Reading a nanobody interface with zebrafish WDR83

An aspartate on a loop of zebrafish WD repeat domain-containing protein 83 (WDR83) is the landmark of the site studied here, offering a nanobody hydrogen bonds beside a stretch of hydrophobic and basic residues. All structures and binding effects described here come from computation, not from measurement.

Target sequence: MAFPQPRPQAPQLPQHLWRTVDCQQGAVRAVRFNADGNYLLTCGSDKSLKLWSVSRGTLLKTYSGHGYEVLDADGSYDNSQLCSCSSDKTVILWDVASGQVTRKLRGHAGKVNCVQFNEEATVMLSGSIDGTVRCWDTRSRRMEPIQILDESQDGISSLKVSEHELLTGSVDGRVRRYDLRMGQLQVDYIGSPITCVCFSRDGQCTLSSSLDSTVRLLDKSTGEMLGEYSGHVNKGYKLDCCLTDKDTHVLSCSEDGHVYYWDLVEGSLTLKLPVGKAVVQSLSFHPTEPRLLTSMEGRVQVWGAEPEDAAENES

Starting nanobody: QVQLVETGGGLVQPGGSLRLSCTASGFTFSEYWMNWVRQAPGKGLEWLSGISYSGGSTSYADSVKGRFTISRDNAKNTLYLQMNSLQPDDTAVYFCARSEIYGDSHLGYFDYWGQGTQVTVSS

Predicted structure:
């Protein structure tokens, strides 16, 4: 009796270079997909924020208004607004189409490391080295935050919003999860300064990277550590981590010029992607497809799972 | 002009204690991580300890863990190193150094250094 052999699995991991973009922004501190994954944002040490078409690799608009380096940015779900944060201690809300500053929000006492819209884009959340997270109403003319979260004992390095939950990572070695509707707070002690946090795609786990060169996966409800991933170098930079579009692998930037991929369940290293010879500072994974953005110095690269693009399989 | 000035070094007997201070000026002290580094005679630089912006995180090299304590007072722009149970191997010049963990300095981890203070552990 003859059986068909299983076909090899289709490529699932973005490891093929599709595009390189020289951003002309000095160092690119952060790279981010927009909500639908068709655009990308680049945060420059030259004080600029830029918006690009992912598919064409073309610059669409430059946003100037920050007084110092741009450290993070986010796009609203409807592509009408951007927010950004900077070493100038401000958060800016931008109108995408006109390029104009809608609001420049002051109040943080130190550099603002992270910023994100909530899902409805009614609120912006920002985290600063001053140890606070501040919540800003996007539709109000008021310049004061609607809420200040000051539980952290040192700087905020990363935040993410999913539904009604806020996840924060702090230099104090703790990951905090706030239920913004119920006013509840859960604290997970990692023990080393956190550099990045995110939710799993199914919303059941949290992922954190820290300066002990370790990425950790925790069960959201119990706080149980489900996985621990190492071998990369994260000792002195705010490096990004994430999960793949289908929660199959864990990724991390590294100071050795690679992006590391680990199997989520087994914890084994699957791929060590050579990006270049400098610190890979930022990454962003496509919301729904196996596509990756990386930044290293002033260069952003787009990676895909298959070599069918005009950029070819670069061997 | 960034300045870091170490004080508090000197001669101490084995098993003794010293407290080093580093006074900072010319920059916003609370915006930077601070570190202690030493150089023993004829040897390379050895990182000893680091402390985050407001002290929420500290780290130590294995050689000094449990004996040395780093702290900072941001109101006084001062970094401290409490050194207990000193041994002759701890004889070195001790430097304070500033770092920006989230920067891309081509000068490595530490962009500004003090001039150092001598610690000698001897009978």
């Amino acid at each position: 009796m003859a059986f068909p052999q299983p076909r090899p699995q289709a490529p699932q991991l973005p490891q093929h270079l599709w595009r390189t973009v020289d951003c002309q922004q000095g160092a690119v501190r952060a790279v981010r997909f927009n909500a639908d994954g068709n655009y990308l944002l680049t945060c420059g040490s030259d004080k600029s924020l830029k918006l690009w078409s992912v598919s064409r690799g073309t610059l669409l608009k430059t946003y100037s208004g920050h007084g110092y380096e741009v450290l993070d940015a986010d796009g609203s779900y409807d592509n009408s607004q951007l927010c950004s944060c900077s070493s100038d201690k401000t958060v800016i809300l931008w109108d995408v189409a006109s390029g104009q500053v809608t609001r420049k929000l002051r109040g943080h006492a130190g550099k603002v490391n992270c910023v994100q819209f909530n899902e409805e884009a009614t609120v912006m959340l920002s985290g600063s080295i001053d140890g606070t997270v501040r919540c800003w109403d996007t539709r109000s003319r008021r310049m004061e935050p609607i809420q200040i979260l000051d539980e952290s004992q040192d700087g905020i390095s990363s935040l993410k919003v999913s539904e009604h939950e806020l996840l924060t990572g702090s230099v104090d070695g703790r990951v905090r999860r706030y239920d913004l509707r119920m006013g509840q707070l859960q604290v997970d002690y990692i023990g080393s300064p956190i550099t990045c946090v995110c939710f799993s795609r199914d919303g059941q786990c949290t992922l954190s990277s820290s300066l002990d060169s370790t990425v950790r996966l925790l069960d959201k409800s119990t706080g149980e550590m489900l996985g621990e991933y190492s071998g990369h170098v994260n000792k002195g930079y705010k490096l990004d981590c994430c999960l793949t579009d289908k929660d199959t692998h864990v990724l991390s930037c590294s100071e050795d010029g690679h992006v590391y991929y680990w199997d989520l369940v087994e914890g084994s290293l699957t791929l060590k992607l050579p990006v270049g010879k400098a610190v890979v500072q930022s990454l962003s994974f496509h919301p729904t497809e196996p596509r990756l953005l990386t930044s290293m110095e002033g260069r952003v690269q787009v990676w895909g799972a298959e070599p069918e693009d005009a950029a070819e399989n670069e061997s | 002009q960034v300045q870091l000035v170490e004080t508090g070094g000197g001669l101490v007997q084995p098993g003794g204690s010293l407290r080093l201070s580093c006074t900072a000026s010319g920059f916003t002290f609370s915006e930077y991580w601070m570190n202690w580094v030493r150089q023993a005679p004829g040897k390379g630089l050895e990182w000893l300890s680091g402390i985050s912006y407001s002290g929420g995180s500290t780290s130590y090299a294995d050689s000094v863990k449990g004996r040395f304590t780093i702290s900072r007072d941001n109101a006084k722009n001062t970094l401290y190193l409490q050194m207990n149970s000193l041994q002759p191997d701890d004889t070195a010049v001790y430097f304070c150094a500033r770092s920006e963990i989230y920067g891309d300095s081509h000068l490595g981890y530490f962009d500004y250094w003090g001039q150092g203070t001598q610690v000698t552990v001897s009978s």

Numbering is sequential along each chain rather than by antibody convention. At the start, the binder's CDR2 loop hydrogen-bonds to that aspartate, D154. Binder W33 rests on target V171, P193 and L211, while CDR3 lies along target residues K235 to K238.

Problem: Hypothetically, would I101->W make this binder worse at binding the target or better?

Solution: Slightly worse, by prediction. In CDR3, I101 touches target G236 and Y237. Tryptophan keeps both and adds S157, V171, L211 and K238, so the contacts alone do not explain the decline. The starting design remains the current lead.

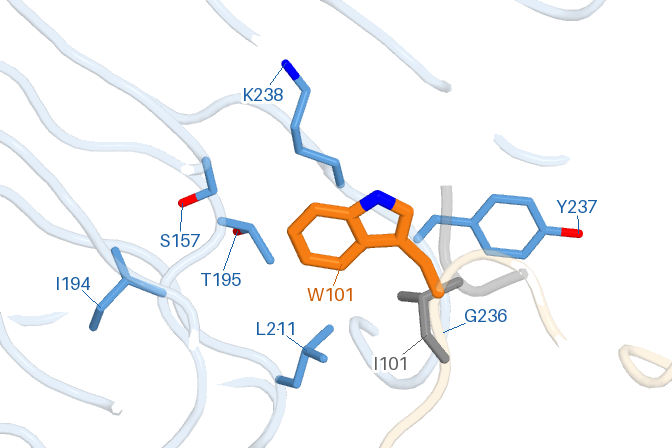
I101->W near target S157, L211, Y237 and K238, with the old side chain gray, the new one orange and target residues blue. Throughout, dashed lines are the polar contacts of just the one model drawn; a bond that most other predictions lack is treated as absent in the text.

Problem: Would I101->F be a gain or a loss for binding?

Solution: A slight predicted loss. Phenylalanine meets target G236 and Y237 just as isoleucine does, so the ring finds no new partner. The mutation is dropped.

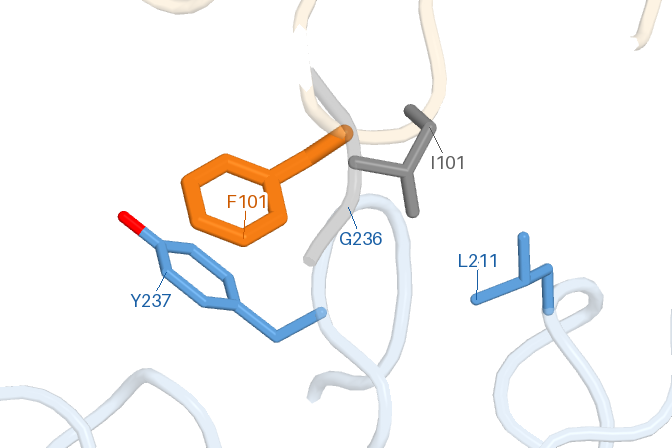
I101->F beside target L211, G236 and Y237.

Problem: For the mutant with E31->T, I101->L and H106->P, indicate the direction of any change in binding.

Solution: Steeply downward: predicted binding deteriorates. In CDR1, T31 still touches target I129 but loses glutamate's salt bridge to K89. In CDR3, L101 trades target Y237 for L211, P106 settles against Y237, and binder Y109 leaves target G236. No single mutation can be blamed, and none is kept.

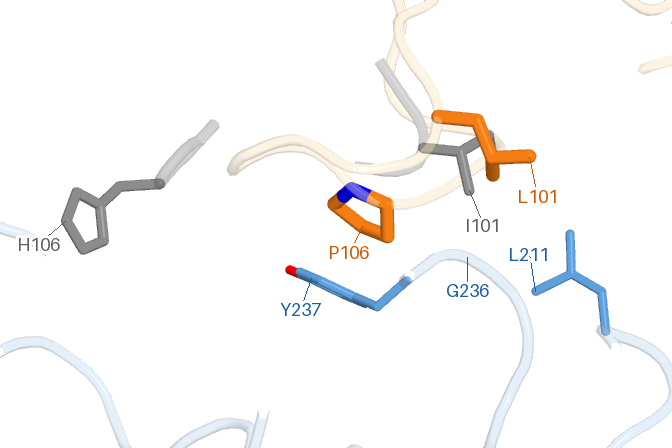
I101->L and H106->P with target L211, G236 and Y237.

Problem: How does I101->Y affect the binder's recognition of the target?

Solution: Modelled recognition looks essentially the same. Tyrosine holds on to target Y237 and gives up G236. None of these aromatic replacements improves on isoleucine, and the current lead stands.

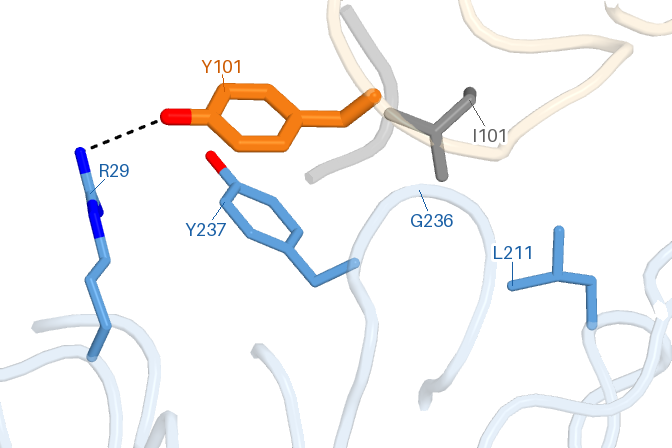
I101->Y among target R29, L211, G236 and Y237.

Problem: Characterise the binding outcome of E31->T, E100->D and I101->W.

Solution: Impaired binding is predicted. T31 again lacks the salt bridge to target K89, D100 preserves the one to target K111, and W101 touches target S157, Y237 and K238. The decline exceeds that of I101->W alone, suggesting that the other mutations add a cost in this setting. The mutant is set aside.

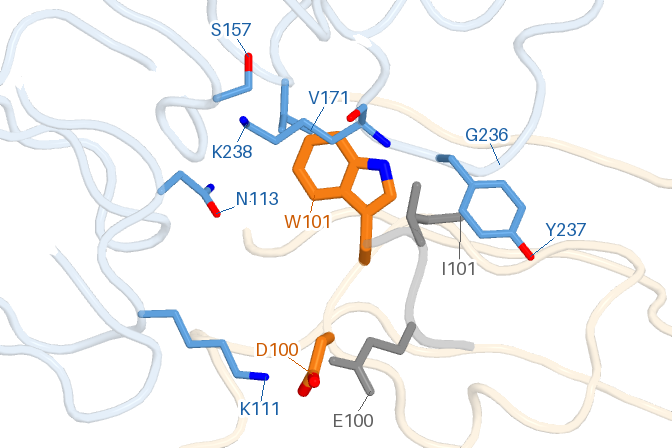
I101->W and E100->D near target K111, S157, Y237 and K238.

Problem: Would E31->T, Y53->S, S54->G, G56->S and S57->Y together make binding worse or better?

Solution: Better, by prediction, and this mutant becomes the current lead. In CDR2, S53 gives up tyrosine's contact with target V171, but both S53 and S56 add side-chain hydrogen bonds to target D154. Small hydroxyl groups are natural partners for a carboxylate. G54 retains only its backbone bond to that aspartate, and Y57 leans on target P193, which serine only grazed.

Binder T31 now nestles against target A109, G110, I129 and D130, so losing glutamate is tolerable here. The richer bonding around the aspartate may explain the gain, though no mutation is isolated.

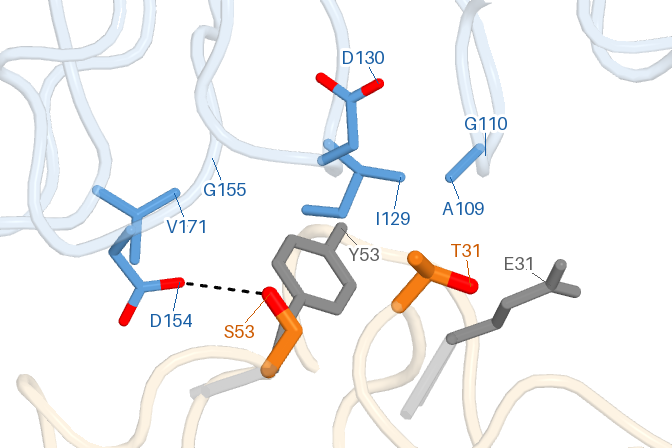
E31->T and Y53->S with target A109, G110, I129, D130 and D154.

Problem: Would Y102->E, G103->W and S105->L be a gain or a loss for binding?

Solution: A predicted gain, and all three are carried forward. In the current lead, Y102 lies on target S157, V171 and K238. The mutant shifts its pose, and W103 takes over that patch, also reaching target T195, L211 and Y237, a surface glycine has no side chain to cover. E102 forms a salt bridge with target K111 and touches I129, while L105 finds no steady partner. The benefit plausibly comes from pairing a broad ring on the patch with an acid beside the lysine.

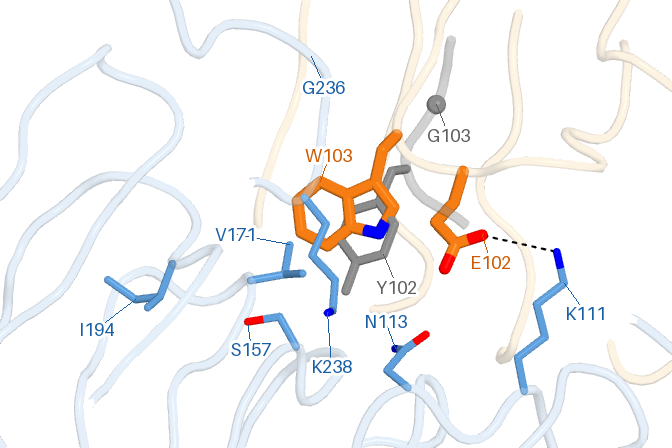
Y102->E and G103->W near target K111, S157, V171 and K238, with the old binder laid onto the new pose.

Problem: For S30->R, S56->T and D104->Y, which way does binding move, if at all?

Solution: No directional change is computed. R30 only brushes target A109 and D130. T56 keeps serine's bonds to target D154 and gains contact with Q153, but loses a bond to the V171 backbone. Y104 stays against target Y237 without aspartate's hydrogen bonds to it and to G236. Gains and losses may cancel, and the current lead is unchanged.

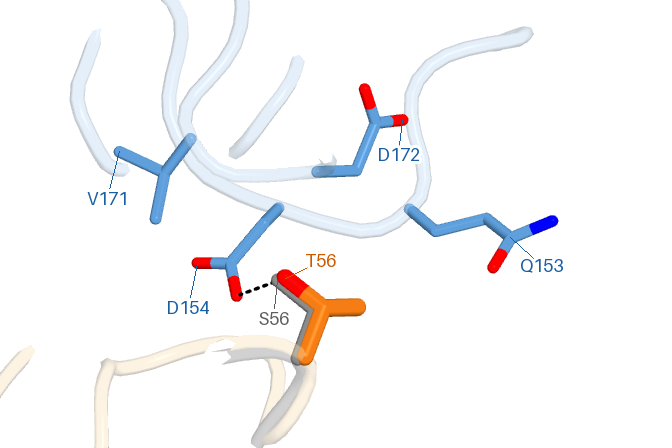
S56->T beside target Q153, D154, V171 and D172.

Problem: What do S56->T, S99->L and L105->M do to recognition?

Solution: Predicted recognition stays about the same, so the mutant is not kept. T56 behaves as before, and binder positions 99 and 105 have no lasting target contact before or after. The salt bridge to target K111 passes from binder E102 to E100, which looks like an even exchange.

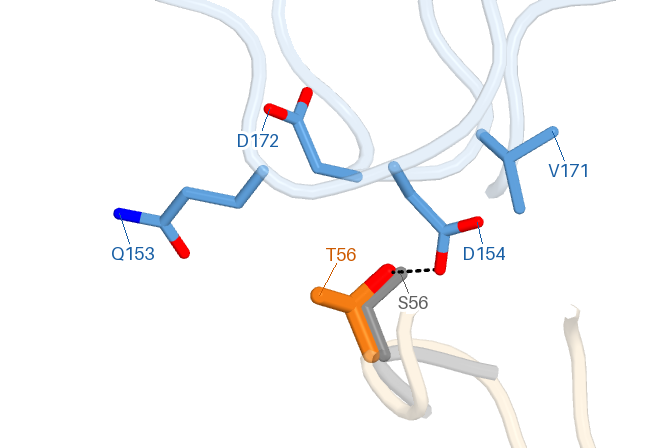
S56->T with target Q153, D154 and D172.

Problem: Characterise the binding outcome of S56->T with S59->Y.

Solution: Slightly improved binding is predicted, making this the current lead. T56 again adds target Q153 while holding D154, and binder L105 now rests on target G236. Position 59 in CDR2 has no steady contact as either residue. Since T56 also appears in two neutral mutants, the source of this small gain is unclear.

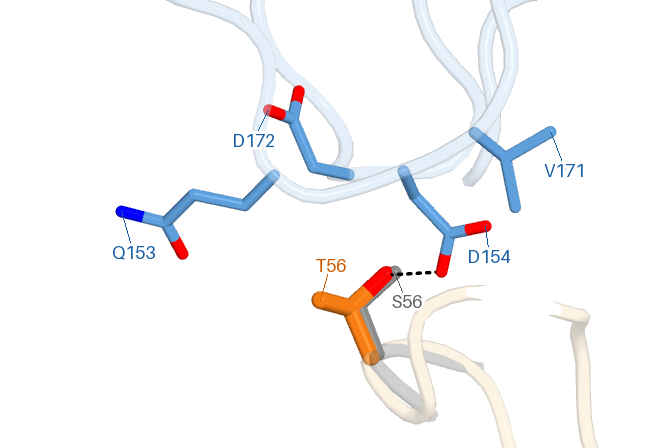
S56->T next to target D154, with Q153, V171 and D172 nearby.

Problem: Hypothetically, would D104->F make binding worse or better?

Solution: Worse, in the model, and it is dropped. Phenylalanine keeps the backbone bond to target G236 and still lies against Y237, but loses aspartate's hydrogen bond to that tyrosine. A polar group may matter here. The earlier Y104 has one, although its companion mutations cloud the comparison.

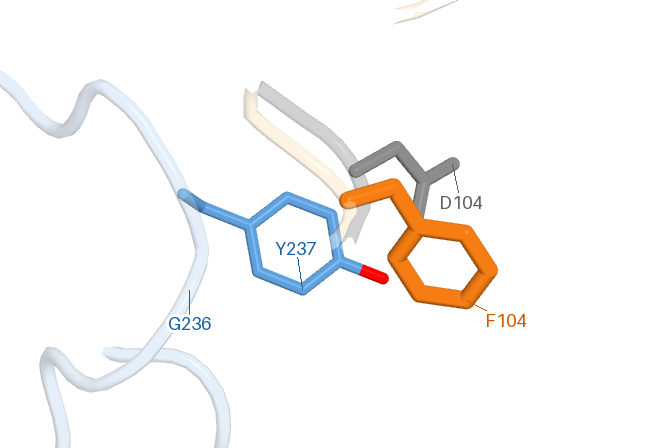
D104->F against target G236 and Y237.

Problem: Would I101->D be a gain or a loss for binding?

Solution: Neither one, by prediction. Binder I101 now only skims target R29, E69 and K111. Aspartate makes a salt bridge to K111, but binder E100 and E102 each lose some contact with that lysine, and S53 leaves target I129. The acids may be competing for one partner, and the current lead stays.

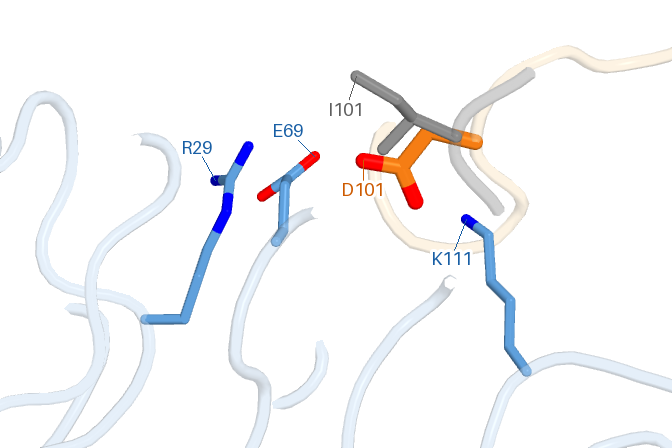
I101->D among target R29, E69 and K111.

Problem: For E100->P with L105->M, indicate the direction of any change in binding.

Solution: Downward: predicted binding deteriorates. P100 keeps the backbone bond to target K111, but binder E102 loses its salt bridge there. M105 gives up leucine's backbone bond and close fit with target G236. New hydrogen bonds to target N113 and Y237 apparently fail to compensate. Either mutation could be responsible, and neither is kept.

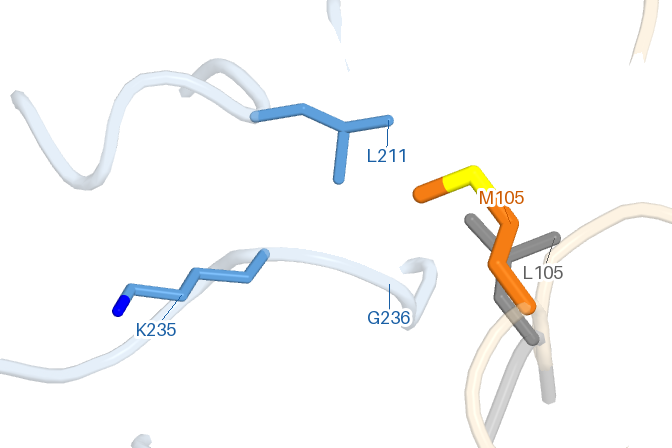
L105->M near target L211, K235 and G236.

Problem: What is the effect of D104->E on recognition?

Solution: Modelled recognition improves slightly, and the mutation is kept. Glutamate stays against target Y237 and exchanges the hydrogen bonds to G236 and Y237 for a salt bridge with target R29. Its extra methylene probably brings the charge within reach of the arginine.

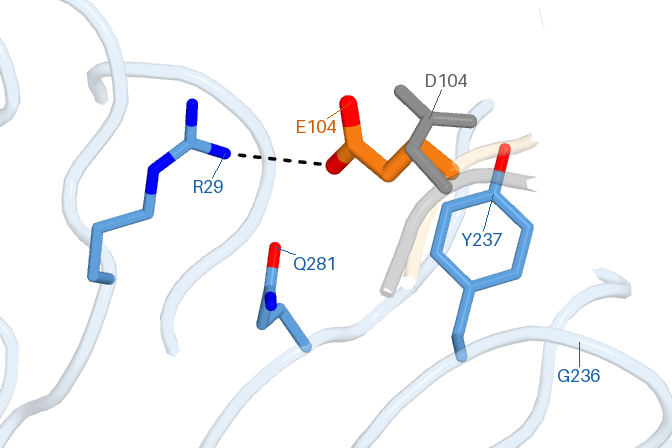
D104->E with target R29, G236, Y237 and Q281.

This mutant is the best design overall, with a confidently modelled interface and far better predicted binding than the start. It carries E31->T, Y53->S, S54->G, G56->T, S57->Y, S59->Y, Y102->E, G103->W, D104->E and S105->L.

Final nanobody: QVQLVETGGGLVQPGGSLRLSCTASGFTFSTYWMNWVRQAPGKGLEWLSGISSGGTYTYYADSVKGRFTISRDNAKNTLYLQMNSLQPDDTAVYFCARSEIEWELHLGYFDYWGQGTQVTVSS

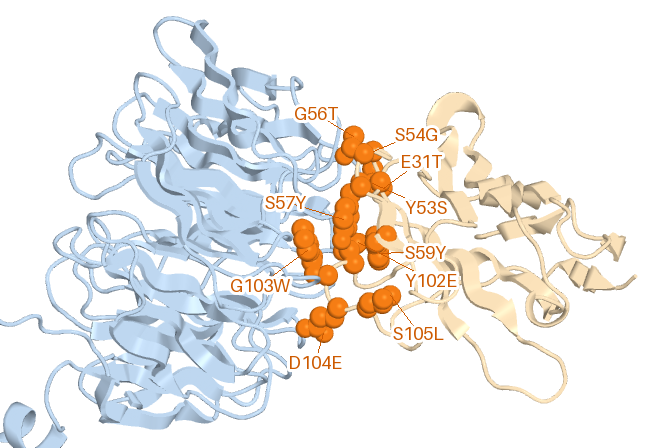
The whole final complex, with the target pale blue, the binder pale orange and side chains that differ from the start as orange spheres.

The predictions favor a binder that surrounds target D154 with backbone donors and small hydroxyl side chains, supplied by CDR2 positions 52 to 56. Around these, binder T31 fits by target A109 and D130, W33 covers target V171, and Y57 covers target P193 and L211. In CDR3, they favor a tryptophan at 103 spanning the patch from target V171 to Y237, flanked by glutamates at 102 and 104 for target K111 and R29. Most of these features arrive in groups, so their individual worth is uncertain.

The predictions discourage phenylalanine at binder position 104 and proline at 100 combined with methionine at 105. In the starting design, they strongly disfavor the combination of T31, L101 and P106, and give no reward for an aromatic ring at 101, even one that touches more of the target.